# A nanobody against an antibiotic biosynthesis monooxygenase

The surface this nanobody covers is a short stretch of an antibiotic biosynthesis monooxygenase from Pseudonocardiaceae: a helix, a connecting loop and a β-strand. All structures and binding outcomes here are computed predictions, not measurements.

Target sequence: MAVRMTLTMQVGTTDADEFITRCRPAADYAATVEGCLGQAITARDLADGVTEFVITSDWTDRESFHRFETSEEQDRVTAPLAALRRSARMELAEIGAQQ

Starting nanobody: QVQLVESGGGSVQAGGSLRLSCAASGSGFILGVAGWYRQAPGKQRELVAAITGDGSTKYADFVKGRFTISRDNAKNTVYLQMNSLKPEDTAVYYCKAFISYIGELLVQKAYWGQGTQVTVSS

In silico complex, binder last:
């Protein structure tokens, strides 16, 4: 069953350009994994100088996502994001036989 | 509508070479990360090589320097040069590429080619 990861993160608006720059190596790594079906990043400014990023990625099954999420390379390419984000929330949902 | 068309497969003797090509047809898109995967009968599909839009490459361990992935962005084409071929390289080779249309930040979707057969005889 295909799954969608949705990751919602908040960063200071003055960090938003650097944050998206740090996201690219992670997005590139995900795209090299056979089970990745697609990705999207959107952003919106909130009050008090905060920018909210929503990242989605679609995967052929939970097992392909789990291998990706727990890989050493994923840990390495995402580590720089932690310095900029103030909060993070991740959801994983089945999306049926999509794509 | 984007389509990925593979070519360059065929039969060779062990030690031989083949060059695979994957051309993305259509217009109004950017070719992002692309790669080659292979599937032998009764086995799961596995990554062979991948290349990012800026040219960074990744190879499966079994490649051991025998294959080279490259891209020509002007032609929306990705290549796999396969040297020193072995019988265990026999498989259907599939091109996979992410296609982005003009958008805000990042929106991309993966497409697969139909596959091209590579057969290596001893």
């Amino acid at each position: 069953m295909a799954v969608r990861m949705t990751l919602t993160m908040q960063v200071g608006t003055t960090d938003a350009d650097e944050f998206i720059t740090r996201c690219r190596p992670a997005a590139d790594y995900a795209a090299t994994v056979e089970g990745c079906l697609g990705q999207a990043i959107t952003a919106r400014d909130l009050a008090d100088g905060v920018t909210e990023f929503v990242i989605t990625s679609d995967w052929t099954d939970r097992e392909s996502f789990h291998r990706f999420e727990t890989s050493e390379e994923q840990d390495r390419v995402t580590a720089p994001l932690a310095a900029l984000r103030r909060s993070a929330r991740m959801e994983l949902a089945e999306i049926g036989a999509q794509q | 509508q984007v389509q990925l068309v593979e070519s360059g497969g065929g039969s060779v003797q062990a030690g031989g070479s083949l060059r695979l090509s994957c051309a993305a047809s259509g217009s109004g898109f950017i070719l992002g990360v692309a790669g080659w995967y292979r599937q032998a009968p009764g086995k799961q599909r596995e990554l062979v090589a991948a290349i990012t839009g800026d040219g960074s490459t990744k190879y499966a361990d079994f490649v051991k320097g025998r294959f080279t992935i490259s891209r020509d962005n002007a032609k929306n084409t990705v290549y796999l040069q396969m040297n020193s071929l072995k019988p265990e390289d026999t498989a259907v080779y599939y091109c996979k590429a992410f296609i982005s249309y003009i958008g805000e930040l990042l929106v991309q979707k993966a497409y697969w080619g139909q596959g091209t057969q590579v057969t290596v005889s001893s």

Numbering runs sequentially along each chain, without an antibody scheme. The target's helix presents D28, Y29, A31 and T32, its loop spans V33 to C36, and its strand includes L37 to I41. The binder's CDR1 and CDR2 meet the helix, framework residues touch the loop, and CDR3 pairs with the strand. Each candidate makes a replacement in the parent, the best design so far.

## The strand pairing and the CDR2 flank

With Q108R installed, the binder is predicted to be far inferior to the parent. In CDR3, Q108 hydrogen-bonds to target Q39 through both backbone and side chain. The arginine candidate cannot be placed reliably on the target, perhaps because a longer, charged side chain fits poorly here.

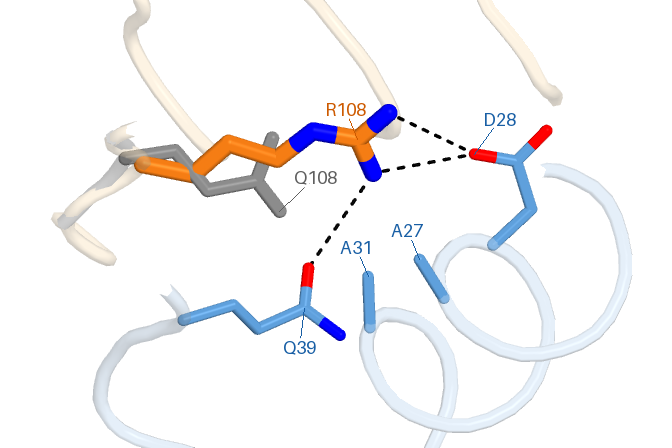
Q108R beside target A27, D28, A31 and Q39, with the old side chain gray, the new one orange and target residues blue. In every panel, a dashed line is a polar contact in that particular model; the discussion ignores those that don't recur across predictions.

For K109T, the call is essentially no change in predicted binding, and the parent stays. Lysine and threonine both only graze target L37 and G38. Neighboring side chains on a strand point opposite ways, so this one probably faces away from the interface.

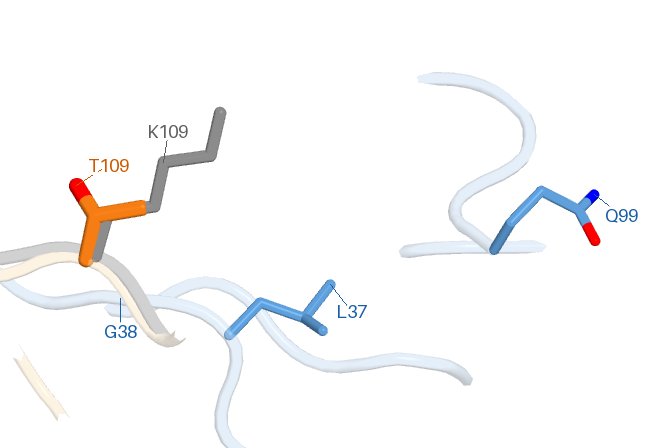
K109T with target L37, G38 and Q99.

As for K58N, predicted binding suffers. The binder's K58, in CDR2, hydrogen-bonds to target T32, while the asparagine candidate gives no trustworthy complex. Asparagine can also donate hydrogen bonds, but may be too short to reach the helix.

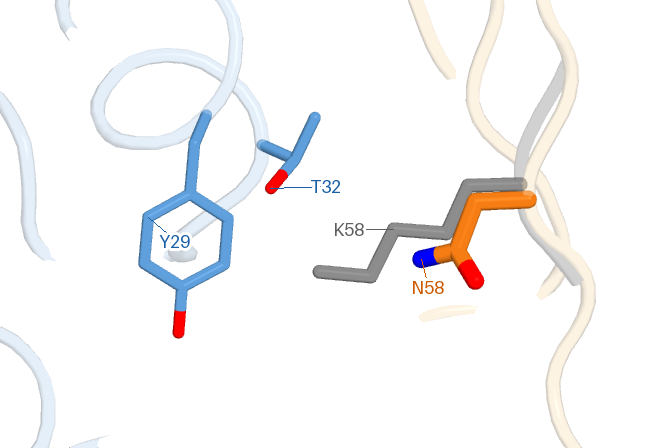
K58N with target Y29 and T32.

If L105P is introduced, binding is expected to improve greatly, and this candidate becomes the parent. The leucine rests against target T42, whereas proline makes no lasting target contact. Binder Q108 also loses its side-chain hydrogen bond to target Q39. These losses cannot explain the gain, but proline restricts backbone rotation and may hold CDR3 in a shape suited to strand pairing.

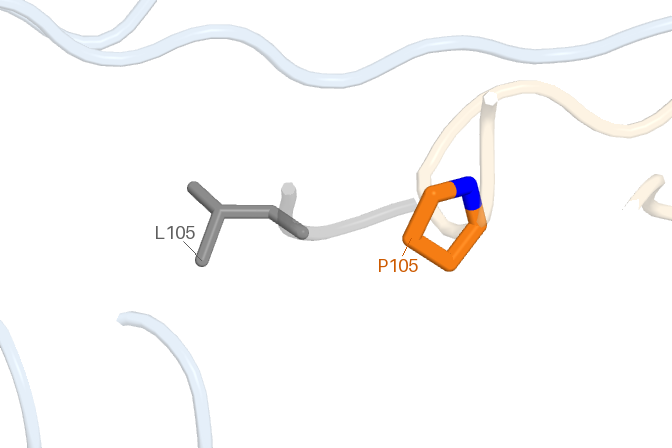
L105P, with the old binder laid onto the new pose.

## The face over the helix

Introducing A34V raises predicted affinity, and it joins L105P in the parent. Neither alanine nor valine at this CDR1 position touches the target consistently, so contacts offer no explanation. The larger hydrophobic side chain may steady the nanobody from within.

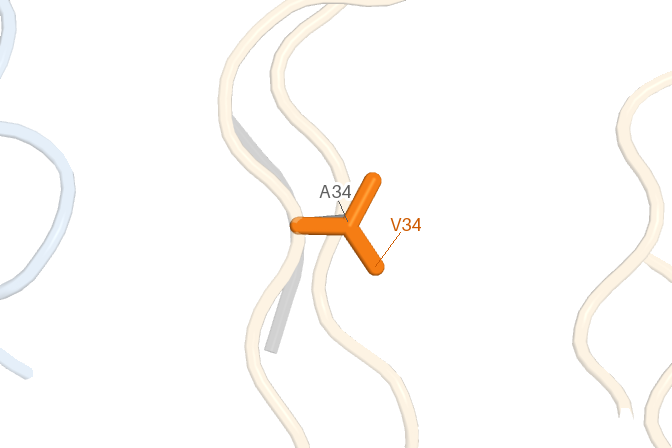
A34V in the binder, with no target residue near enough to draw.

With F98P installed, the model predicts a far poorer binder. The F98 ring in CDR3 lies against target A31 and C36, bridging helix and loop, and the proline candidate finds no dependable pose. Proline removes both that broad nonpolar surface and a backbone NH, and either loss could matter.

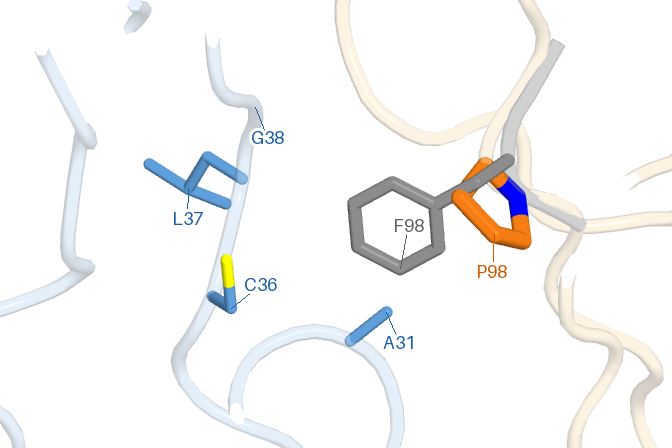
F98P laid onto the parent's pose, with target A31, C36, L37 and G38.

For V33H, the call is much weaker predicted binding than the parent's. The binder's V33 nestles against target D28 and A31, while histidine leaves the placement uncertain. Its larger, polar ring may not fit so close to the helix.

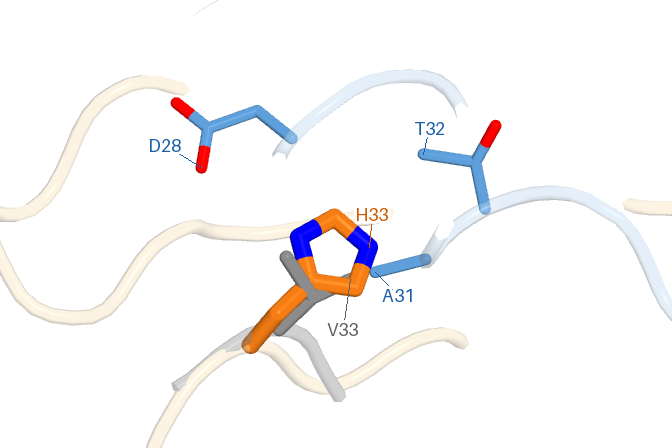
V33H with target D28, A31 and T32.

As for V33F, predicted binding suffers severely. The ring touches target A31 and T32 instead of D28 and A31. Binder K96 gains a hydrogen bond to the target's A31 backbone and binder F98 reaches target G38, but binder Y37 and A50 lose their packing against target E34 and T32, respectively. Since a nonpolar ring also fares badly, bulk is the likely problem, shifting the surrounding fit.

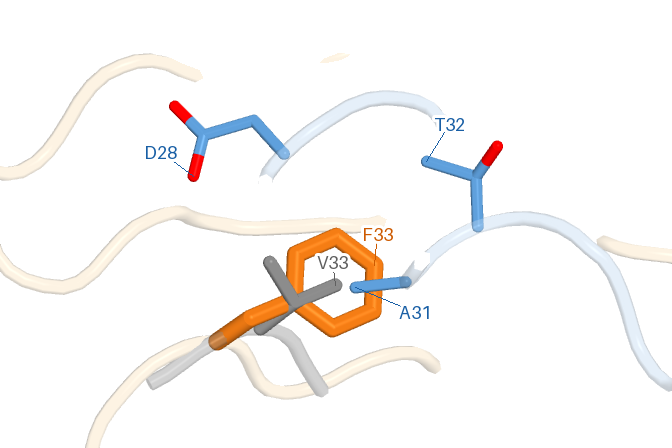
V33F with target D28, A31 and T32.

If K58R is introduced, binding is expected to stay about the same, and the parent keeps lysine. Arginine trades the hydrogen bond to target T32 for contact with target Y29. Set beside the asparagine result, this suggests that length or positive charge matters more than that particular bond.

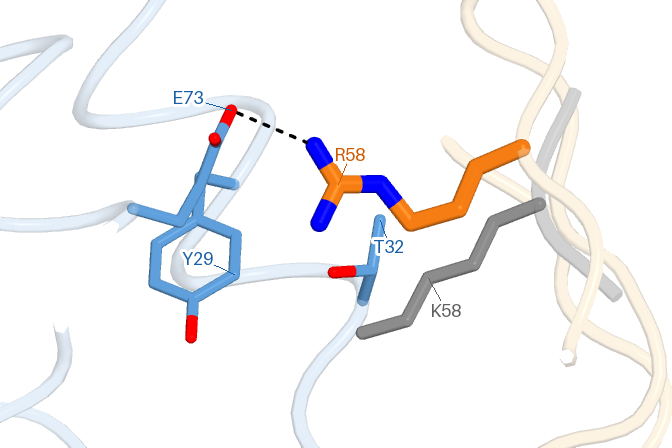
K58R with target Y29, T32 and E73.

Introducing A50I lowers predicted affinity. Isoleucine touches target T32 just as alanine does, but nearby binder T52 loses contact with target D28. The extra bulk plausibly props CDR2 away from the helix.

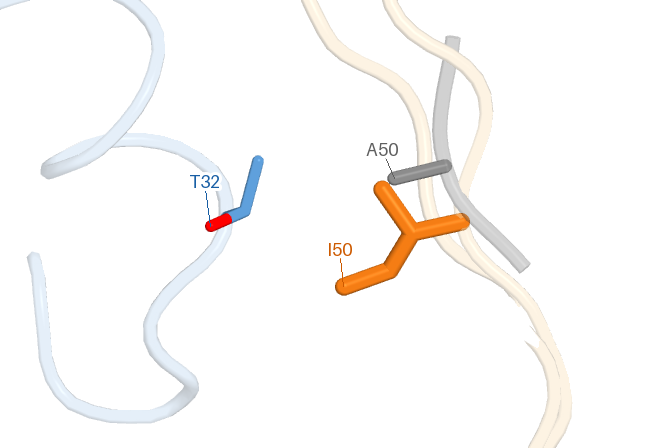
A50I with target T32.

## CDR3 and the strand edge

With L106G installed, the binder is predicted to be superior, and this candidate becomes the parent. Glycine gives up leucine's side-chain contact with target I41 but keeps the backbone hydrogen bond to it. Binder Q108 now settles against target Q39, while binder V107 loses touch with target A40. Glycine's conformational freedom may let the strands pair more comfortably.

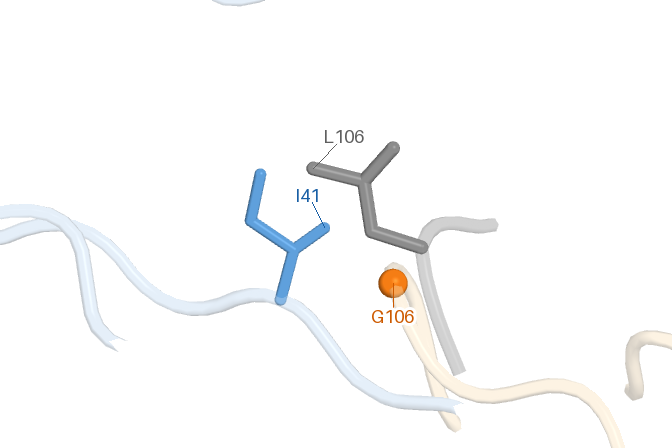
L106G with target I41.

For A110V, the call is a large drop in predicted binding. The binder's A110 lies against target L37 and shares a backbone hydrogen bond with it, whereas the valine candidate has no convincing pose. Valine generally suits strands, but its branches may crowd this close approach.

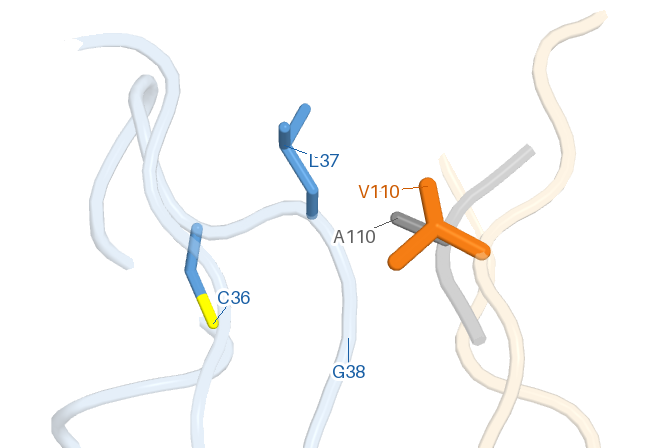
A110V with target C36, L37 and G38.

As for Y101D, predicted binding is largely unaffected, and the parent stays. Neither residue keeps a contact with the target, which probably explains why so different a side chain is tolerated. Elsewhere, binder V107 regains target A40 and binder Q108 loses its packing against target Q39.

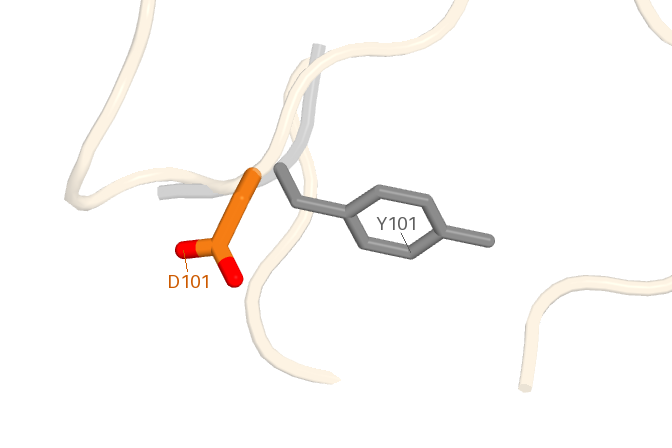
Y101D in the binder, with no target residue near enough to draw.

If Q108R is introduced into the present parent, binding is expected to weaken sharply. Arginine keeps the backbone bond to target Q39, but its side chain leaves that residue for the helix, touching target A27, hydrogen-bonding to its backbone and forming a salt bridge with target D28. Meanwhile, binder K58 loses its hydrogen bond to target T32. The attractive new contacts may come at the cost of disturbing the wider fit, and arginine fares poorly in both backgrounds.

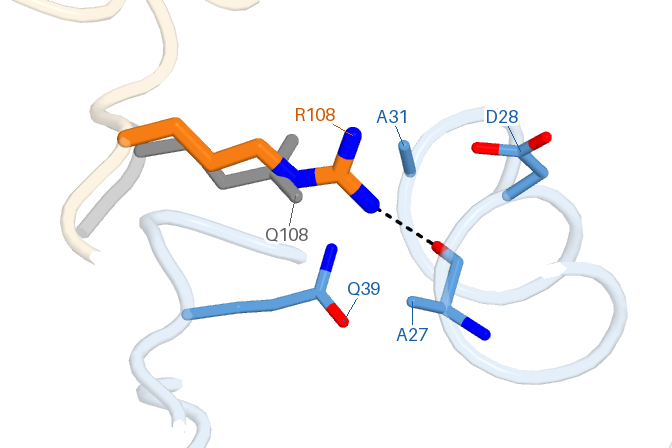
Q108R with target A27, D28, A31 and Q39.

## Around the target's D28

Introducing V33Y greatly lowers predicted affinity. Where valine fits against target D28 and A31, tyrosine yields no reliable complex. Together with histidine and phenylalanine, it points to a space too tight for a ring of any polarity.

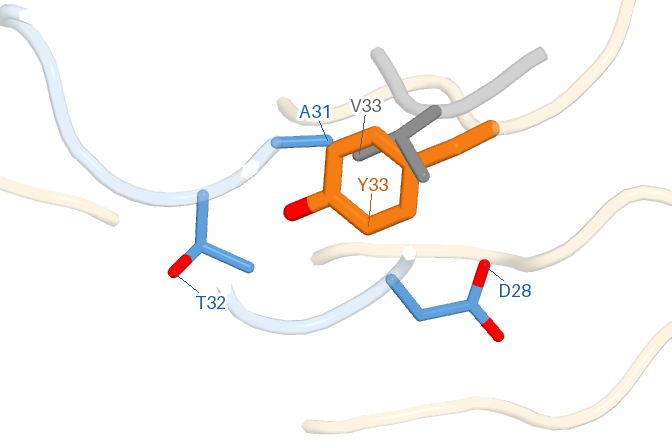
V33Y with target D28, A31 and T32.

With T52V installed, the binder is predicted to be about equivalent, so the parent stays. Threonine and valine have similar shapes, and both lean on target D28, suggesting that the hydroxyl contributes little.

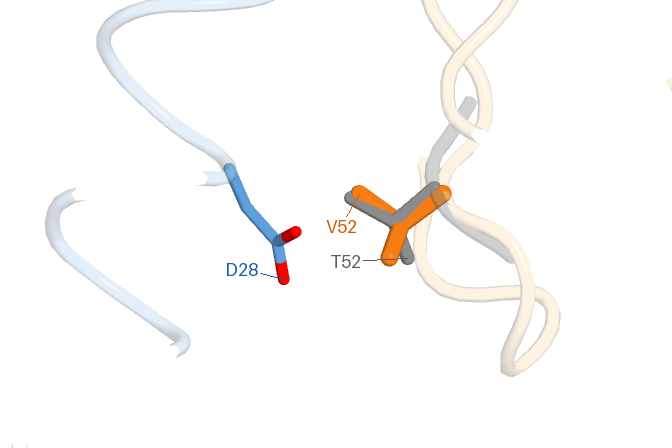
T52V with target D28.

## What the target asks of a binder

The best design carries A34V + L105P + L106G. It has a confidently modeled interface and is predicted to bind far better than the starting nanobody.

Final sequence: QVQLVESGGGSVQAGGSLRLSCAASGSGFILGVVGWYRQAPGKQRELVAAITGDGSTKYADFVKGRFTISRDNAKNTVYLQMNSLKPEDTAVYYCKAFISYIGEPGVQKAYWGQGTQVTVSS

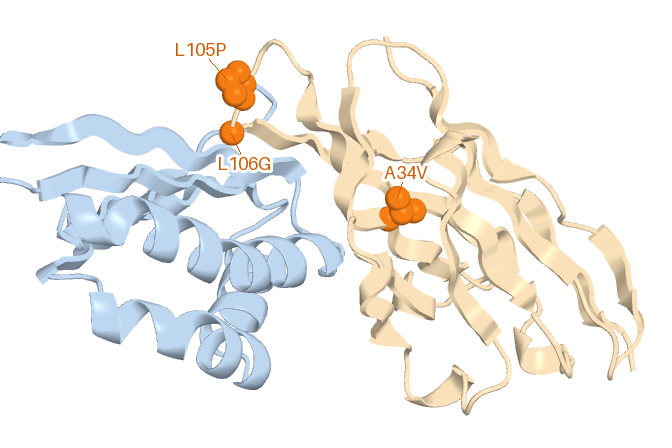
The final complex, with the target pale blue, the binder pale orange and the changed side chains as orange spheres.

Along the strand, the predictions favor backbone pairing of binder G106, Q108 and A110 with target I41, Q39 and L37. They prefer glycine at binder position 106, glutamine over arginine at 108 and a small side chain at 110. Proline at 105 and valine at 34 appear to help indirectly, while 101 and 109 accept the replacements tried.

Over the helix, they favor compact residues at binder positions 33 and 50, threonine or valine at 52, a long basic side chain at 58, and keeping the F98 ring.

At the target's loop, binder K96 hydrogen-bonds to the backbone of V33, E34 and C36. The binder's Y37, R45 and W112 surround target E34, with R45 forming a salt bridge, while binder D54 sits near the like-charged target D28. None of these binder positions is varied here, so their importance is untested.

Above all, the predictions argue against rings at binder position 33, proline at 98, arginine at 108 and added bulk at 50 or 110. This surface seems to reward a close fit more than additional side-chain contacts.